# Mutating a nanobody against a carbon monoxide dehydrogenase small subunit

The target was the aerobic-type carbon monoxide dehydrogenase small subunit, a CoxS/CutS-like protein.

Target sequence: MKKLVEIKVNGETHEILIEPWWSLARALREQLGLTGTKISCETGDCGACTVLIDGKAVKSCLFPAMKARGREIMTIEGISSNKKGELHPLQQAFVEHFAVQCGYCTPGMIMTAKALLDENPKPTEEQVKEYLCGNLCRCTGYTKIIEAVLAAADKM

Starting nanobody, numbered sequentially along the chain: QVQLVESGGGLVQAGGSLRLSCTASGRTDSILLIAWFRQAPGKERDRVSAINWSKGNTWYHDSVKGRFTISRDNAKNTVYLQMNSLKPEDTAVYYCAAAGLHYHDYYLAYGYWGQGTQVTVSS

All structures here were modeled, and every effect on binding is a prediction rather than a measurement.

## L33M and L101V

The mutant carrying L33M and L101V was a poorer predicted binder than the starting nanobody, which remained the current lead. In CDR1, L33 had rested against target V95, F98 and V100, but methionine missed V100. In CDR3, the shorter V101 kept target L87 and lost G85. Thinner packing on these nonpolar surfaces probably explained the decline, though either mutation could have been responsible.

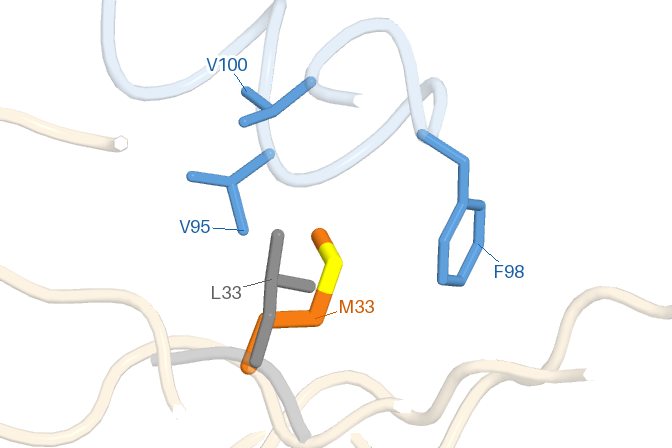
L33M is shown with the old side chain in gray, the new one in orange and target V95, F98 and V100 in blue. Here and below, any dashes link polar atoms that lie close in one sampled model; only those that persist from model to model count as bonds in the text.

## A109E and Y110D

Together, A109E and Y110D were predicted to diminish binding sharply. In CDR3, A109 had touched target G103, while Y110 had covered target V100, Q101 and C102. The mutant could not be placed reliably, so its contacts were unknown. Trading a broad aromatic ring for a small carboxylate, which is costly to bury, was a plausible cause.

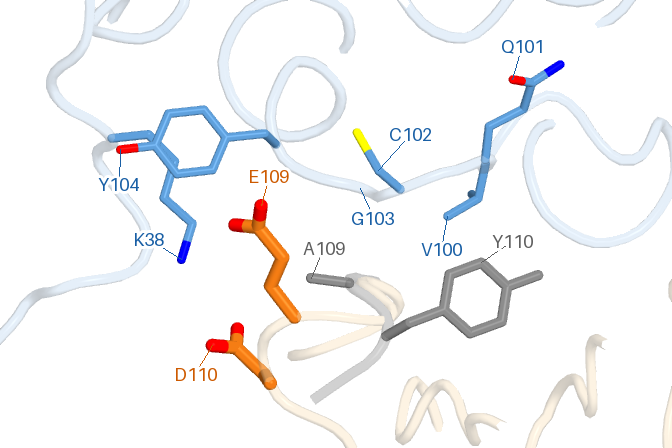
A109E and Y110D are laid onto the earlier design's pose, beside target K38 and V100 through Y104.

## L32G, N57D, L101I and Y103N

The calculation strongly disfavored the combination of L32G, N57D, L101I and Y103N, and gave no trustworthy arrangement of the complex. Binder L32 had contacted target L87 and V95, N57 had met target F98, and L101 had lain on target G85 and L87. Y103 had no lasting partner. Removing one leucine side chain and reshaping another may have undone the packing around target L87.

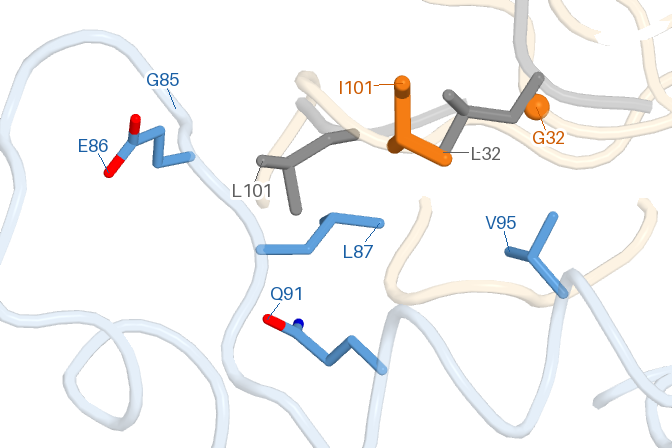
L101I and L32G appear with target G85, E86, L87, Q91 and V95.

## N52G and L108I

N52G with L108I left predicted binding about unchanged, and neither was kept. Position 52 in CDR2 only grazed the target before and after. Isoleucine at 108 stayed on target V95 and exchanged Q91 for L87 and V100, remaining in nonpolar company. Elsewhere, binder N57 gained a hydrogen bond to the target E96 backbone while D105 lost its bonds to target T35 and K38, changes that may have canceled.

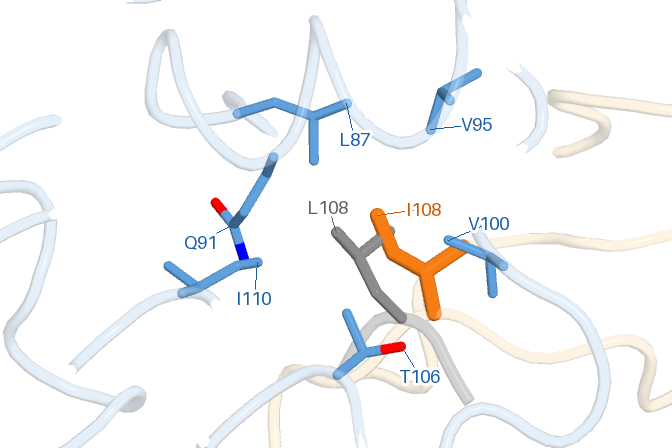
L108I is shown among target L87, Q91, V95, V100, T106 and I110.

## N57H, Y107V, L108I and Y110H

The set N57H, Y107V, L108I and Y110H was neither favored nor disfavored, so the current lead stood. H57 only brushed target F98, and V107 gave up the tyrosine's packing on target I76 and E77. However, I108 added target L87, and H110 lay against target Q101 with a hydrogen bond between their backbones. These gains perhaps offset the losses, with histidine's flat ring partly standing in for tyrosine.

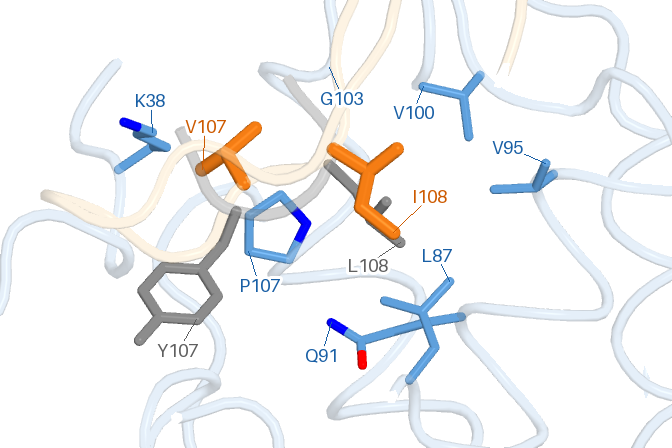
L108I and Y107V appear with target K38, L87, Q91, V95, G103 and P107.

## N57T and A109E

N57T and A109E were predicted to boost binding, and this mutant became the current lead. Threonine preserved the contact with target F98. Where alanine had touched target G103, E109 formed a salt bridge with target K38. Binder Y106 gained a backbone hydrogen bond to target Q91 and L108 reached target V100, although D105 lost its hydrogen bonds.

The charge pair was a likely contributor, but it was not tested alone. The result also suggested that Y110D had been the main liability when paired with A109E.

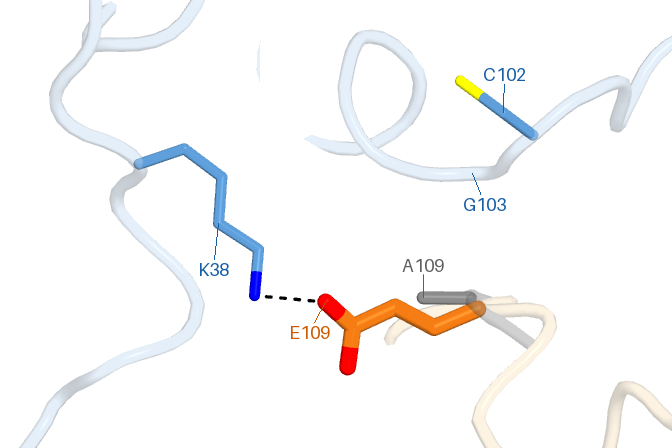
A109E is shown beside target K38, C102 and G103.

## T58V and Y110R

Adding T58V and Y110R was predicted to destabilize the complex severely, leaving no dependable pose. T58 had only skimmed target F98, whereas Y110 had covered the target loop from V100 to C102. Mutants with either charge at 110 had now fared badly, suggesting that this loop preferred an uncharged partner.

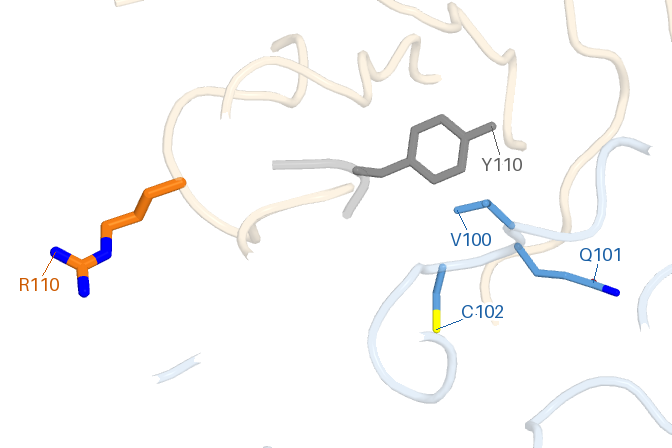
Y110R is laid onto the earlier design's pose, next to target V100, Q101 and C102.

## L32Y and N52D

L32Y with N52D gave a much poorer predicted binder than the current lead. Y32 kept the leucine's contact with target V95, added L87 and hydrogen bonded to the G85 backbone. D52, like the asparagine before it, lay against target F98, and binder D105 came close to the similarly charged target E77. That repulsion and the cost of burying a carboxylate against a nonpolar ring may have outweighed the added contacts.

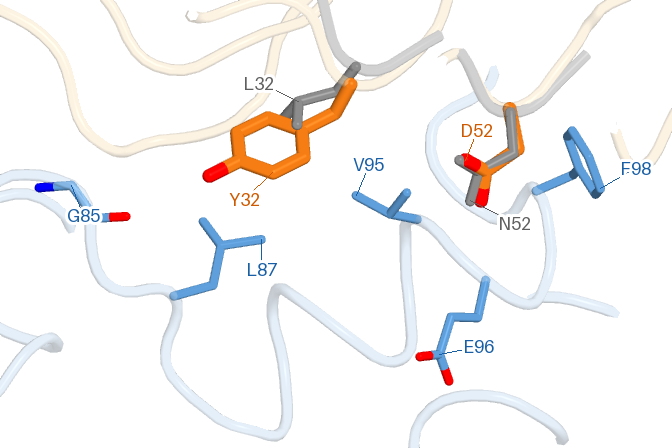
L32Y and N52D appear with target G85, L87, V95, E96 and F98.

## N52S and Y107F

The pair N52S and Y107F was heavily disfavored by the calculation. In the current lead, N52 touched target F98, and Y107 lay across target G36, I76 and E77. Both mutations were chemically modest, shortening a polar side chain and removing a hydroxyl. With no reliable model of the bound mutant, the contacts did not explain so large a drop.

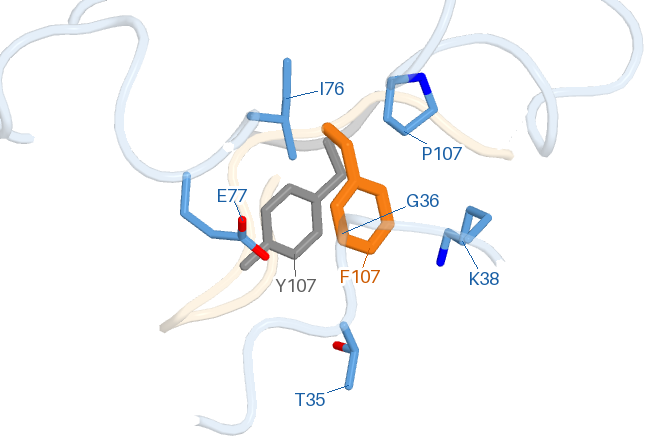
Y107F is shown with target T35, G36, K38, I76, E77 and P107.

## T58S and Y107F

Pairing T58S with Y107F made little difference to predicted binding, and the mutant was not adopted. S58, like threonine, hardly met target F98. F107 retained target G36 and I76 while swapping E77 for P107, so the ring seemed sufficient here without its hydroxyl. By inference, the preceding loss owed more to N52S, or to that particular combination.

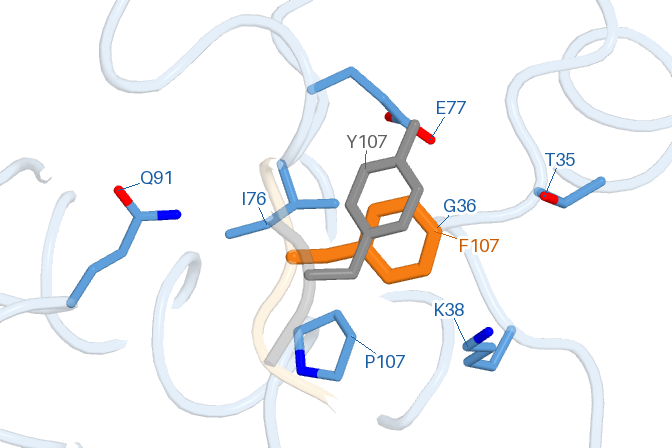
Y107F appears amid target T35, G36, K38, I76, E77, Q91 and P107.

## N52V and K55R

N52V and K55R were predicted to diminish binding greatly. Valine added target V95 to the existing F98 contact. Arginine kept the lysine's salt bridge to target E96 but sat near target K155. Framework R47 likewise approached target K144, and binder L33 lost target V100. Repulsion between positive charges may have cost more than the valine's packing returned.

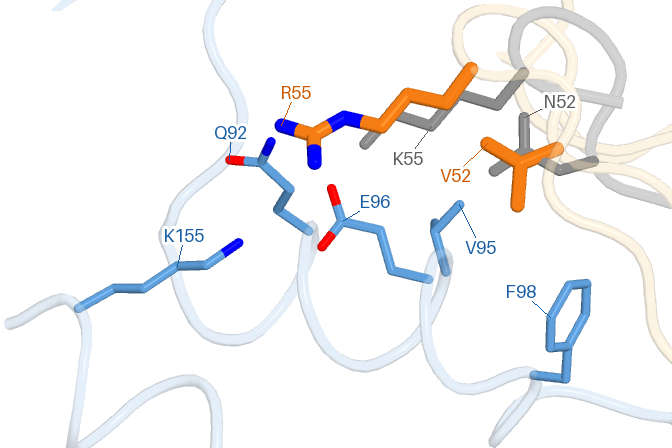
N52V and K55R are shown with target Q92, V95, E96, F98 and K155.

## A99L and H104N

A99L and H104N were predicted to stabilize the complex, and both joined the current lead. Alanine at 99 in CDR3 had made no consistent contact, but the longer leucine reached target V100. Position 104 had no steady partner in either form.

The new hydrophobic contact was the most evident explanation, though it came with apparent costs. Binder L33 and L108 left target V100, E109 lost its salt bridge, and D105 moved against the acidic target E77.

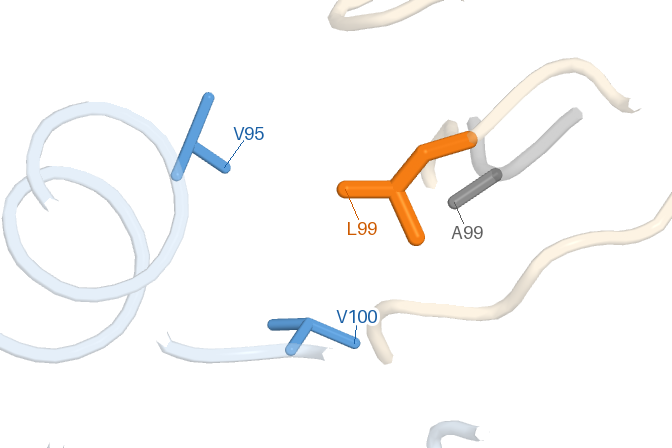
A99L is shown beside target V95 and V100.

## L33I, L99F, L108F and Y110I

The mutant combining L33I, L99F, L108F and Y110I was a far poorer predicted binder. F99 spread from target V100 onto Q101 and C102, and F108 added target F94, V100, T106 and I110. Meanwhile, binder I110 shifted to target K38 and Y104, losing the tyrosine's hydrogen bond to the target V100 backbone. Binder positions 33 and 57 both lost target F98. The bulky rings may have won their contacts by displacing more useful ones.

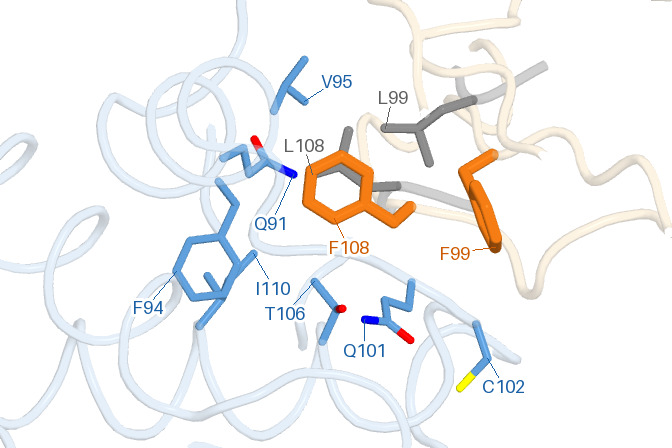
L108F and L99F appear with target Q91, F94, V95, Q101, C102, T106 and I110.

## L32N and D105E

With L32N and D105E, the predicted stability of the complex stayed about level, and the current lead was retained. N32 held target V95 but lost L87. E105 gave up the aspartate's hydrogen bond to target T35, yet also escaped target E77. Relief of that repulsion possibly balanced the lost contacts.

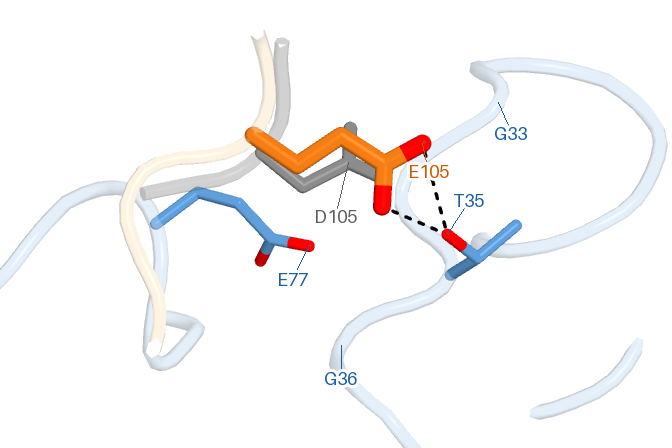
D105E is shown near target G33, T35, G36 and E77.

## N52F, D105L, Y107H and Y110L

N52F, D105L, Y107H and Y110L together were predicted to destabilize the complex greatly, and no credible pose emerged. N52 had been marginal to the interface, but the others had all made hydrogen bonds: D105 to target T35, Y107 to target T35 and K38, and Y110 to the target V100 backbone. Leucine side chains cannot form such bonds, and phenylalanine may have crowded position 52, but these effects could not be separated.

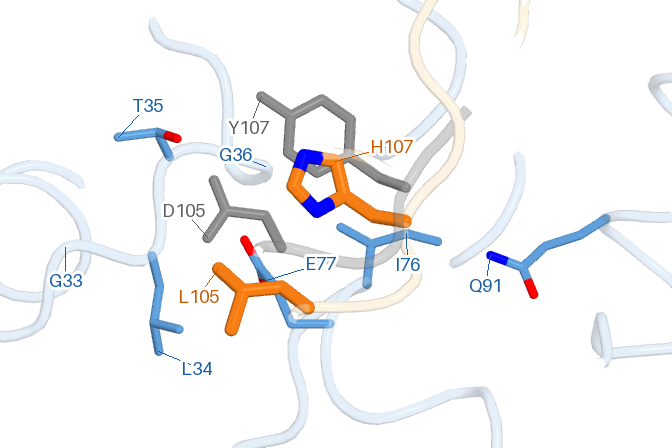
Y107H and D105L appear with target T35, G36, I76, E77 and Q91.

## L33M, G100V, Y103P and D105G

The calculation favored L33M, G100V, Y103P and D105G, making this mutant the current lead. Glycine at 105 sacrificed the hydrogen bond to target T35 but removed the negative charge beside target E77. M33 kept target F98 and lost V95, while binder Y110 regained target C102.

Binder positions 100 and 103 made no steady contacts before or after, although valine and proline could have stiffened CDR3. Charge relief and loop shape were both plausible explanations, and no single mutation could be credited.

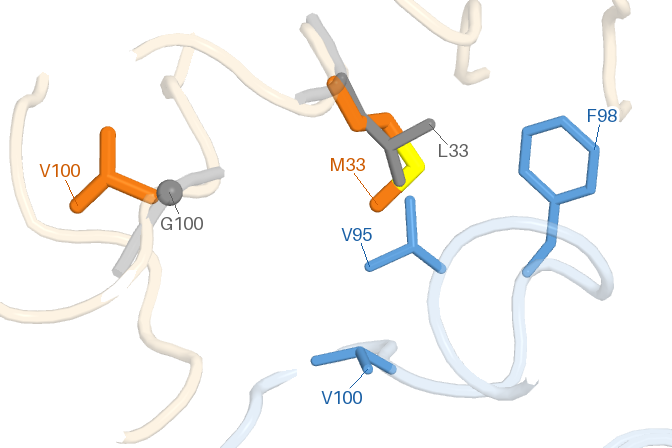
The binder mutations L33M and G100V are shown with target V95, F98 and V100.

## L32V and Y106W

L32V plus Y106W was predicted to diminish binding. The shorter V32 kept target V95 but no longer reached L87. W106 preserved the backbone hydrogen bond to target Q91 while moving from target K84 to G85. Binder E109 recovered its salt bridge with target K38, which apparently could not make up for the altered packing.

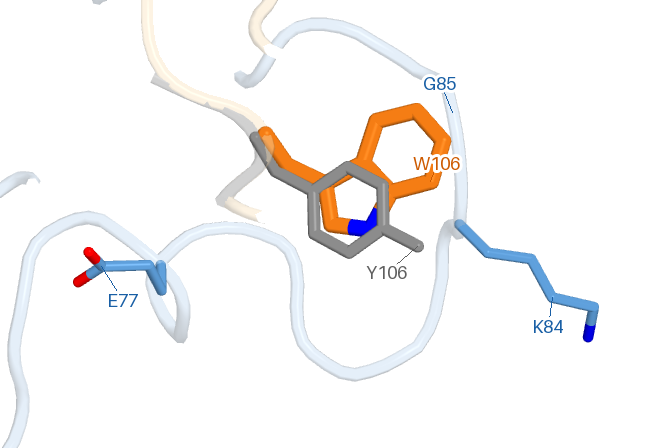
Y106W appears beside target E77, K84 and G85.

## T57S and L108F

T57S and L108F produced a much poorer predicted binder. Serine maintained the contact with target F98. F108 added target L87, V100 and T106 to the leucine's Q91 and V95, but binder L32 lost target L87 and Y110 lost its packing on target V100. As in the other L108F mutant, the larger ring seemed to gain surface at its neighbors' expense.

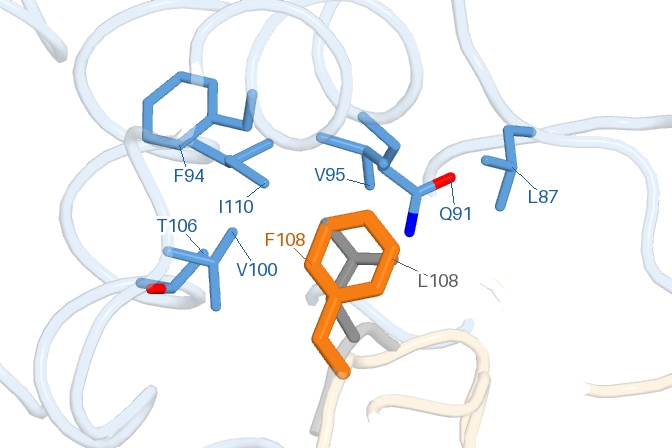
L108F is shown among target L87, Q91, F94, V95, V100, T106 and I110.

## The resulting nanobody

The best design carried L33M, N57T, A99L, G100V, Y103P, H104N, D105G and A109E. It was a far better predicted binder than the starting nanobody, and its interface was modeled with confidence.

Final sequence: QVQLVESGGGLVQAGGSLRLSCTASGRTDSILMIAWFRQAPGKERDRVSAINWSKGTTWYHDSVKGRFTISRDNAKNTVYLQMNSLKPEDTAVYYCAALVLHPNGYYLEYGYWGQGTQVTVSS

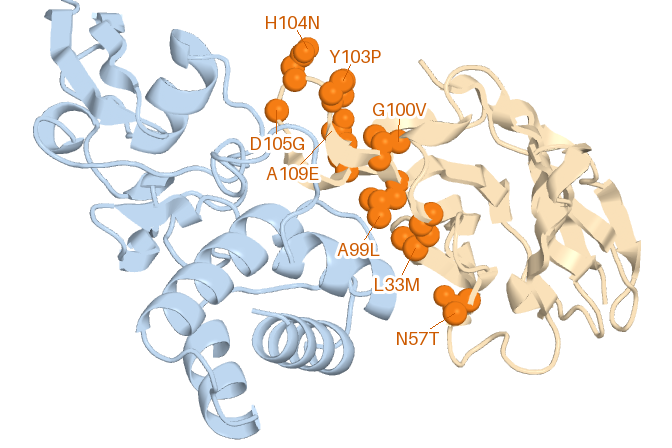
The whole final complex is shown with the target in pale blue, the binder in pale orange and the side chains that differ from the start as orange spheres.

## What the predictions favored against this target

The predictions favored close, largely nonpolar coverage of target L87, V95, F98 and V100. Binder M33, A50, T57 and W59 surrounded F98, while leucines at 32, 99, 101 and 108 covered the rest. Position 108 tolerated isoleucine. A ring suited 110, where tyrosine both packed against and hydrogen bonded to the loop around target V100, and either tyrosine or phenylalanine served at 107.

Polar contacts completed the modeled interface. Binder K55 and E44 paired with target E96 and R138, respectively, R47 bonded to the target backbone at F98 and V100, and the Y106 backbone bonded to target Q91. Glutamate at 109 and glycine at 105 each arrived in a favored mutant, although the E109 salt bridge did not persist in the final model.

The calculation disfavored mutants with charged or aliphatic residues at 110, phenylalanine at 108, or any tested replacement of N52 except glycine. Like charges near target E77, K144 and K155 also looked worth avoiding, though one favored mutant tolerated such a pairing at E77. Because mutations always came in groups, these preferences remained inferences, but added contacts repeatedly failed to improve predicted binding when bulky residues displaced their neighbors.